# Antibody side chains against a Nocardia inhibitor I9 domain-containing protein

Target, an inhibitor I9 domain-containing protein from Nocardia: MQNDSTVFRVRFIPLIDKPSGEDESEFTSRLKSVGAMVIYGEYPDAVTIGATTQAADHIAELPFVRTVDVVIED

Starting Fv (heavy and light chains numbered sequentially and prefixed H: and L:, with target residues unprefixed): VH: QVQLVQSGAEVVKPGASVKVSCKASGYTFTTYLLHWVRQAPGQGLEWIGSISPKFEMANYAQKFQGRATLTVDTSISTAYMELSRLRSDDTAVYYCTRASRDYFLYMVVWGKGTTVTVSS VL: DIVMTQTPLSLSVTPGQPASISCKSSQSLLNEYGNYFLSWYLQKPGQSPQSLIYKADKRASGVPDRFSGSGSGTDFTLKISRVEAEDVGVYYCGQGLFFRLTFGSGTKVEIK

In silico complex, binder last:
Amino acid sequence: MQNDSTVFRVRFIPLIDKPSGEDESEFTSRLKSVGAMVIYGEYPDAVTIGATTQAADHIAELPFVRTVDVVIED
Amino acid sequence: QVQLVQSGAEVVKPGASVKVSCKASGYTFTTYLLHWVRQAPGQGLEWIGSISPKFEMANYAQKFQGRATLTVDTSISTAYMELSRLRSDDTAVYYCTRASRDYFLYMVVWGKGTTVTVSS
Amino acid sequence: DIVMTQTPLSLSVTPGQPASISCKSSQSLLNEYGNYFLSWYLQKPGQSPQSLIYKADKRASGVPDRFSGSGSGTDFTLKISRVEAEDVGVYYCGQGLFFRLTFGSGTKVEIK
């Protein structure tokens, strides 16, 4: 693993025109394929993940993902 | 109140498997990361792995890859740790612990532990 | 895995005196965004462990301000400004830089 690993917050686009569960399944598949660790949350709420920057970029490519941001300290 | 209630003590033979349970209450089980940590008698803490219950995604310490299996049953808010091919040096207290929502190294609540004794 | 070296292995302290525990990692625990993946835990006699310090220097909920964490890079310190009887137990540092946790071997703190 590279030192560019950190914690990201994933936010989603509201589910207006898609069958329930389709985006959730695709999100779950992407998380597994890039090796991200889910720290907190669940789709379609915001989800906090541990990942490399490269993995986070692949998650951001999903059309129903609004943003993927580094978690800022309180 | 948030609680993690673990299954009772186990005595098992070398070569067998053991499955320890951890029943959660007082919070939304599916959204929080759980860690499994063990402690051999008179020894320090050793991380086994972690699991995200909603996504059923587990991450393991290298030492336990291939021997430990973390699973959940979300219908009963219960996490499981299974360890196979047991040896005498697997004798330990096994803990489940829940991370905070914001930081995975901040364990907010710990189970009381499950003593597993591997004996011929 | 990142190796955590903890010193001393044991510490005998007169009540009211300070204590200092060192933890060194085999590589830097700082990520590119300035976060340290280093925490401290206490296991009191007969109890489950509990979190004391997270992100190197932040106290967990309910932890008295006599506990403080510091350090950078590979070198981290836990200080207890005035040791009390209730502080007896084994202290562990732990890291999770790549979301894989490893702990130091522990420091047993006793009252003289």

All structures and effects here come from computational prediction, and none has been confirmed by experiment.

## Step 1: L:E32P

L:E32P in CDR-L1 is predicted to be tolerated, without benefit, so the starting Fv remains the working design. Glutamate lies against D4 and hydrogen-bonds to T53. Proline loses that bond but touches both N3 and D4, suggesting that the carboxylate is dispensable.

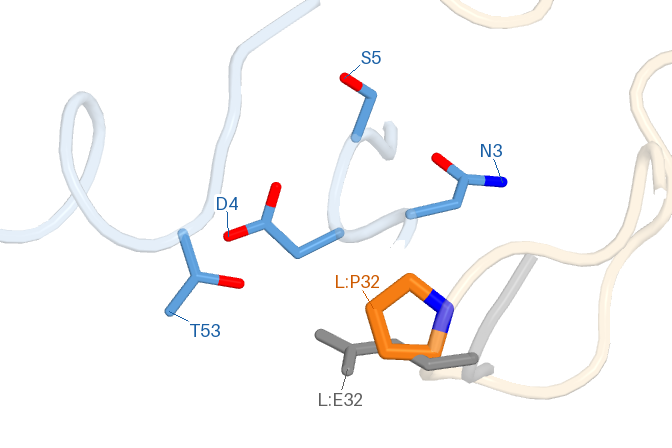
L:E32P beside N3, D4, S5 and T53, with the old side chain gray, the new one orange and target residues blue. Here and below, any dashes link polar atoms that lie close in one sampled model; the description keeps to bonds found in a majority of the models.

## Step 2: L:N35I

With L:N35I in CDR-L1, predicted affinity rises, and the replacement is kept. Asparagine only grazes T6, while isoleucine also brushes V71 and I72. A nonpolar side chain may suit these aliphatic neighbours better, although such light contacts offer limited explanation.

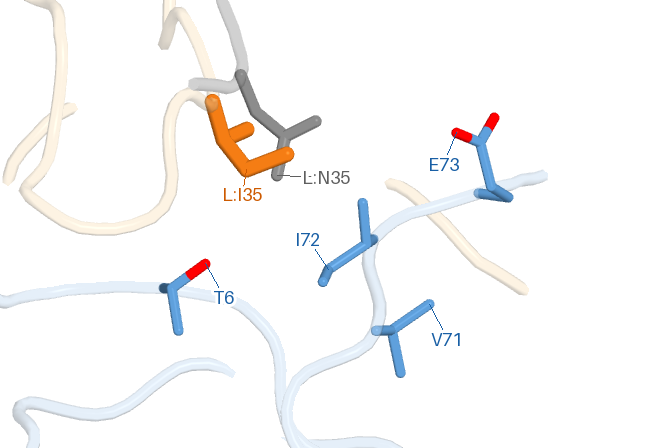
L:N35I with target residues T6, V71, I72 and E73.

## Step 3: H:F55N

H:F55N in CDR-H2 underperforms the working design in silico and is dropped. Phenylalanine nestles among helical F27, T28 and L31, together with V38, E42 and V47. Asparagine instead touches M37 and V38 and hydrogen-bonds to the A36 and V38 backbone. The pose shifts, and H:T31 loses its backbone bond to G41. The new polar bonds apparently cannot repay the loss of a buried ring.

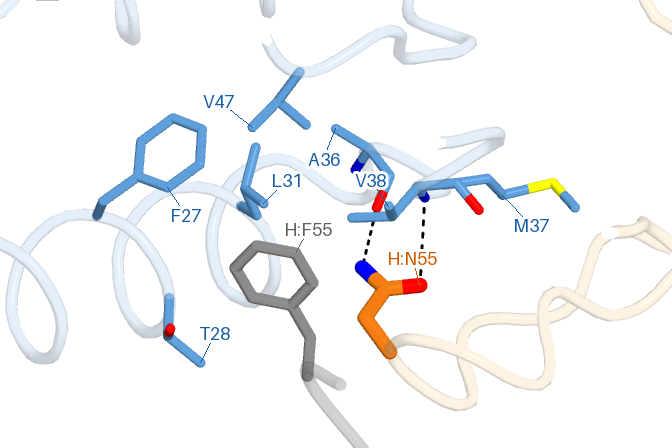
H:F55N among target residues F27, L31, A36, M37 and V38.

## Step 4: L:Y33E

A large predicted loss follows L:Y33E in CDR-L1, so tyrosine stays. Both residues contact T6 and V70, but only tyrosine hydrogen-bonds to T53. Losing that bond while placing a charge against nonpolar V70 probably accounts for the cost.

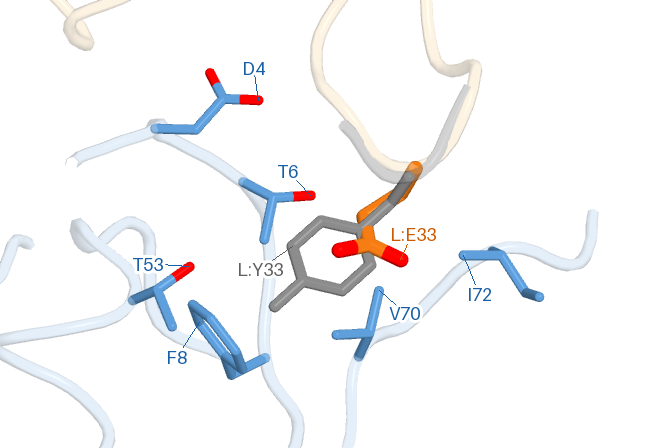
L:Y33E near target residues T6, F8, T53 and V70.

## Step 5: H:F55W

H:F55W is inferior by the score and is set aside. Tryptophan retains the contacts with T28, L31, V38 and E42 but misses F27 and V47, as asparagine does. With both a smaller polar residue and a larger aromatic falling short, this site seems to select for the shape of phenylalanine.

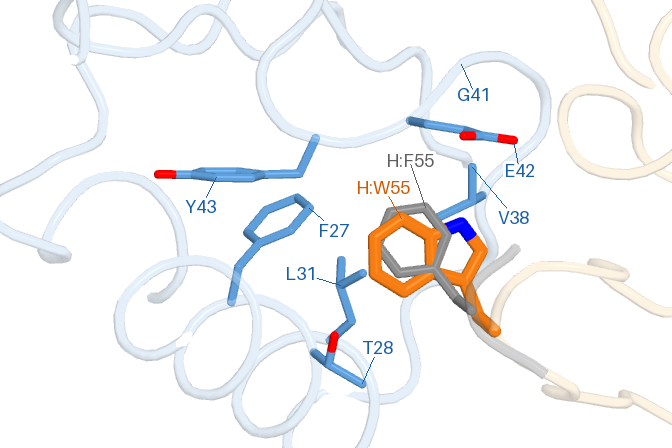
H:F55W against target residues F27, T28, L31, V38 and E42.

## Step 6: H:T31K

H:T31K in CDR-H1 brings a predicted gain and joins the working design. Threonine and lysine alike lie against Y40, G41 and E42 and share a main-chain hydrogen bond with G41, so these contacts do not explain the difference. Lysine's positive charge may complement the nearby acids E42 and D45.

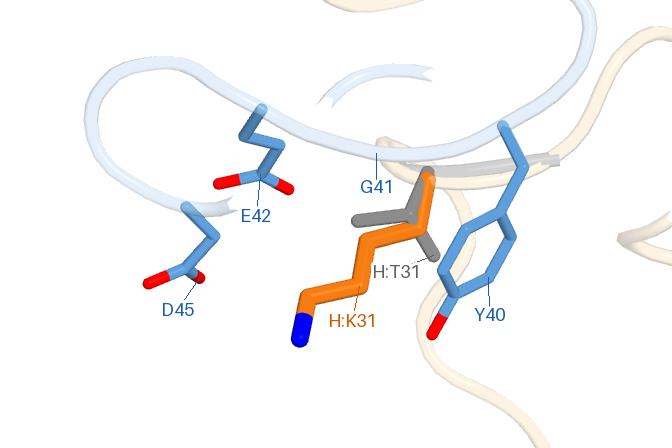
H:T31K with target residues Y40, G41, E42 and D45.

## Step 7: H:Y32H

Predicted affinity is essentially unchanged by H:Y32H in CDR-H1, and tyrosine is retained. Either side chain rests against Y40, where the smaller histidine ring appears to supply an adequate flat surface.

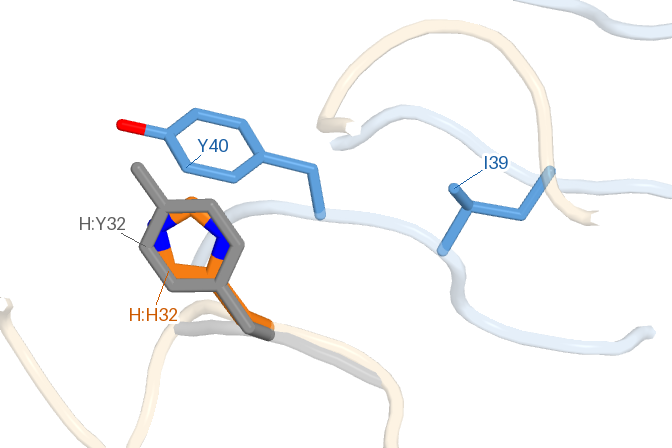
H:Y32H beside target residues I39 and Y40.

## Step 8: H:Y32R

H:Y32R is predicted to be severely damaging and is discarded. Arginine still meets Y40, while across the interface L:L30 and L:E32 lose backbone hydrogen bonds to N3. The local contact gives no clear cause, but the tolerance of histidine suggests that an aromatic ring suits Y40 better than a long, charged chain.

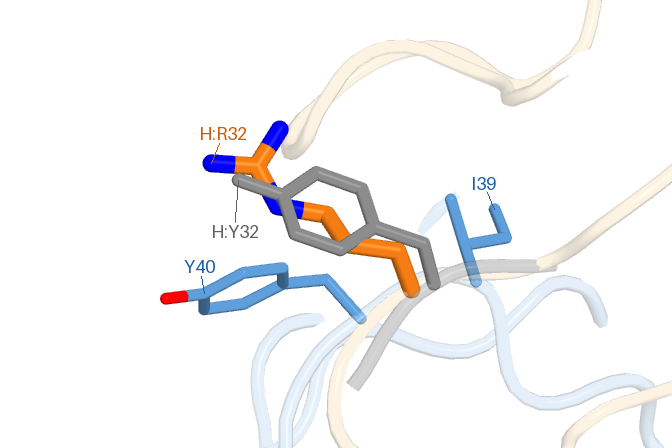
H:Y32R beside target residues I39 and Y40.

## Step 9: H:S52N

Predicted affinity falls sharply with H:S52N in CDR-H2, and serine remains. Serine sits against V38. The variant cannot be placed reliably on the target, so crowding by the larger amide is only a conjecture.

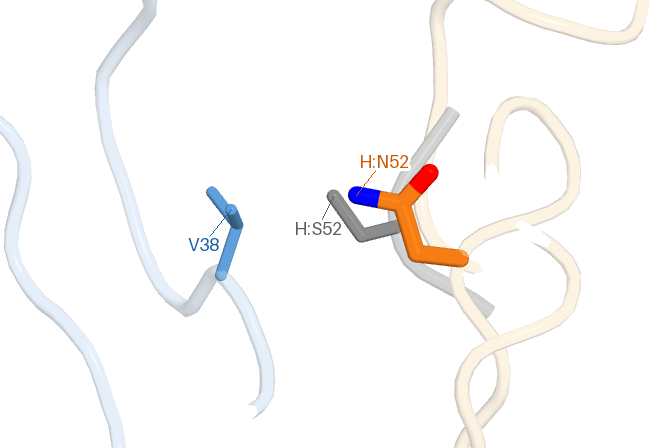
H:S52N next to target residue V38.

## Step 10: H:M57N

H:M57N in CDR-H2 is far inferior by the score and is not adopted. Methionine spans L31 and K32 on the target helix. Asparagine keeps K32 and adds a hydrogen bond to the A36 backbone, but abandons L31. As at H:F55, a polar bond seems a poor exchange for hydrophobic cover of this helix.

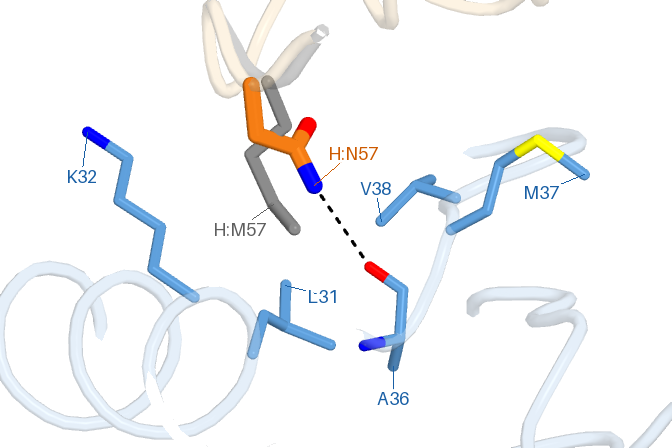
H:M57N near target residues L31, K32 and A36.

## Step 11: L:F99I

L:F99I in CDR-L3 underperforms by a wide margin in silico, leaving phenylalanine in place. The ring reaches S5, T6, M37, G50 and A51 on the target's strands. Isoleucine lets go of T6 and A51, and H:F104 also loses M37. Hydrophobicity alone appears insufficient, since a compact, branched side chain cannot cover the same breadth.

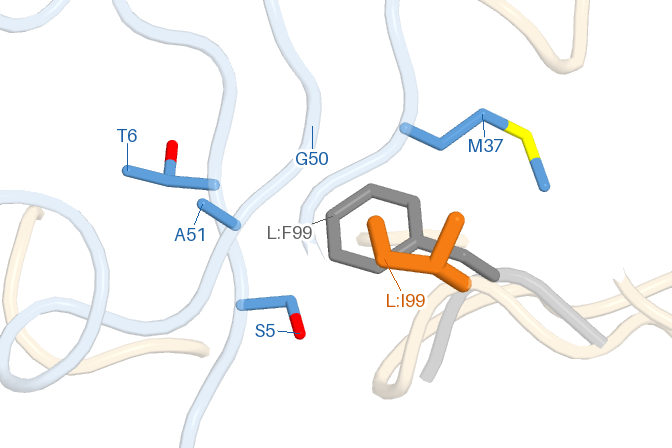
L:F99I with target residues S5, T6, M37, G50 and A51.

## Step 12: L:N31A

L:N31A in CDR-L1 produces a large predicted loss and is rejected. Asparagine touches N3 and hydrogen-bonds to T6 and the S5 backbone. Alanine's methyl group cannot form such bonds, a plausible cause, though the variant's modelled position is too uncertain to assign contacts.

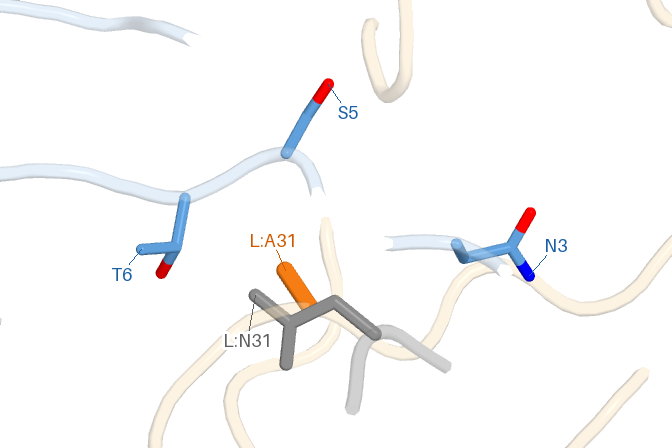
L:N31A laid onto the earlier design's pose, with target residues N3, S5 and T6.

## Step 13: H:R101G

H:R101G in CDR-H3 performs about level with the working design in silico and is not carried forward. Arginine leans on Y40, whereas glycine only skims I39, Y40 and T48. The long side chain therefore seems to contribute little on balance.

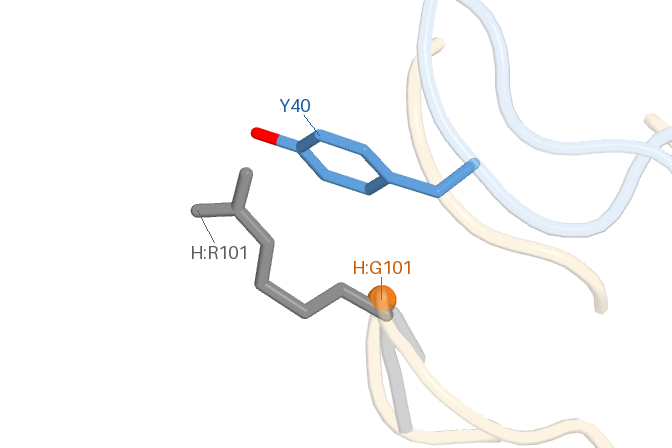
H:R101G beside target residue Y40.

## Step 14: H:L33D

With H:L33D in CDR-H1, predicted affinity falls steeply, and leucine is kept. Leucine covers M37 and I39 and forms a main-chain hydrogen bond with I39. Aspartate preserves the I39 interactions, but neither it nor H:F104 reaches M37. Stripping water from a carboxylate in this nonpolar patch is likely to be costly.

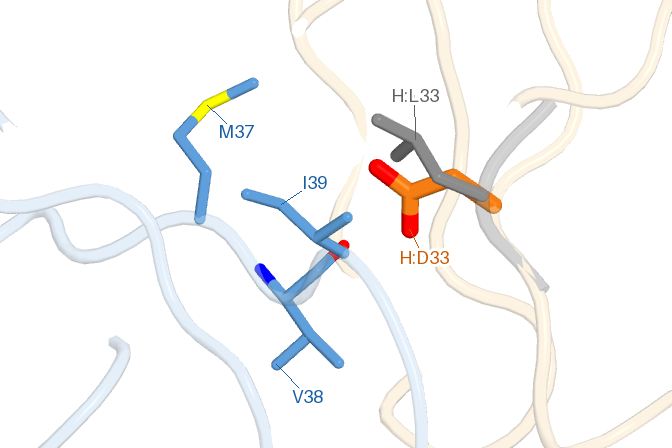
H:L33D along target residues M37, V38 and I39.

## Step 15: H:K54Y

H:K54Y in CDR-H2 is predicted to be advantageous and enters the working design. Lysine forms a salt bridge with E24 and touches E42. Tyrosine lies against E24, E42 and Y43 and hydrogen-bonds to the Y43 backbone, while neighbouring H:F55 picks up V47. Broader packing and the new bond plausibly outweigh the lost ion pair.

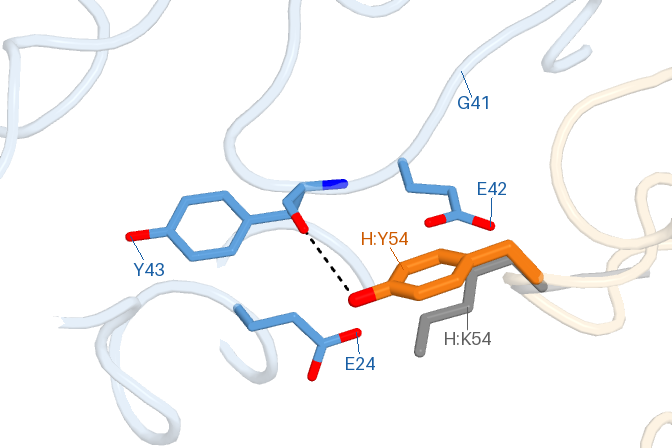
H:K54Y among target residues E24, G41, E42 and Y43.

## Step 16: H:R101K

H:R101K makes no appreciable predicted difference, so arginine stays. Lysine preserves both the positive charge and the Y40 contact, though the similar result with glycine suggests that neither is essential.

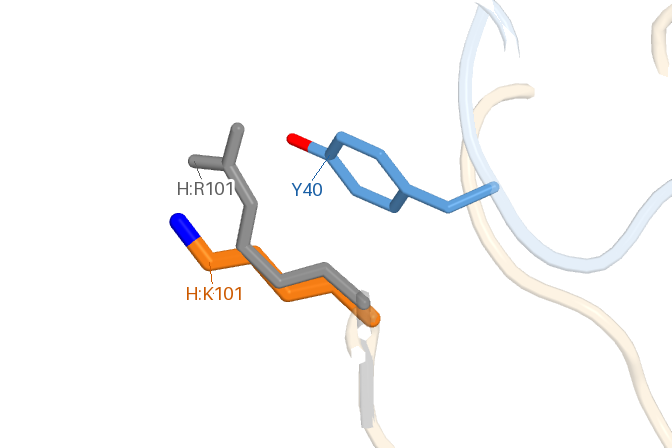
H:R101K beside target residue Y40.

## The design carrying H:T31K/H:K54Y/L:N35I

The best design overall combines H:T31K/H:K54Y/L:N35I and is far superior to the start by the score. Its interface is confidently modelled and includes a salt bridge from H:K31 to D45, consistent with an electrostatic role for that lysine.

Final sequence: VH: QVQLVQSGAEVVKPGASVKVSCKASGYTFTKYLLHWVRQAPGQGLEWIGSISPYFEMANYAQKFQGRATLTVDTSISTAYMELSRLRSDDTAVYYCTRASRDYFLYMVVWGKGTTVTVSS VL: DIVMTQTPLSLSVTPGQPASISCKSSQSLLNEYGIYFLSWYLQKPGQSPQSLIYKADKRASGVPDRFSGSGSGTDFTLKISRVEAEDVGVYYCGQGLFFRLTFGSGTKVEIK

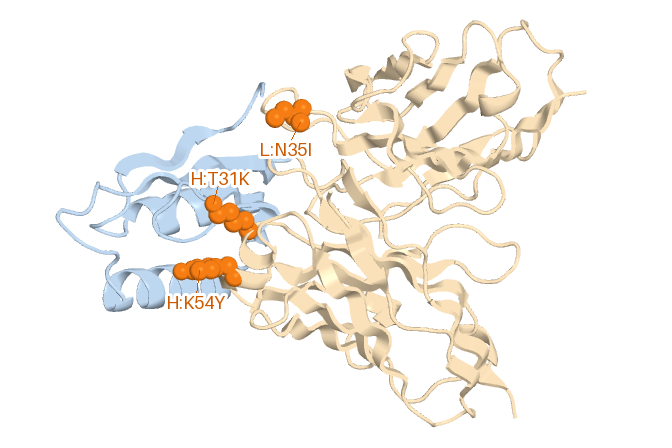
The whole final complex, with the target pale blue, the binder pale orange and side chains that differ from the start as orange spheres.

## What the target wants from a binder

The predictions favor well-fitted nonpolar side chains: H:F55 and H:M57 against the helix around L31, H:L33 over M37 and I39, and the broad ring of L:F99 across the strands. Around these, they favor a ring at H:32 facing Y40, serine at H:52, and the hydrogen-bonding side chains of L:N31 and L:Y33.

Predicted gains come from lysine at H:31 near D45, tyrosine at H:54 reaching Y43, and isoleucine at L:35 near V71 and I72. L:32 and H:101 tolerate the replacements tried. The predictions disfavor acids at H:33 or L:33, arginine at H:32, alanine at L:31, asparagine at H:52, reshaping either phenylalanine, and trading hydrophobic contact with the helix for hydrogen bonds.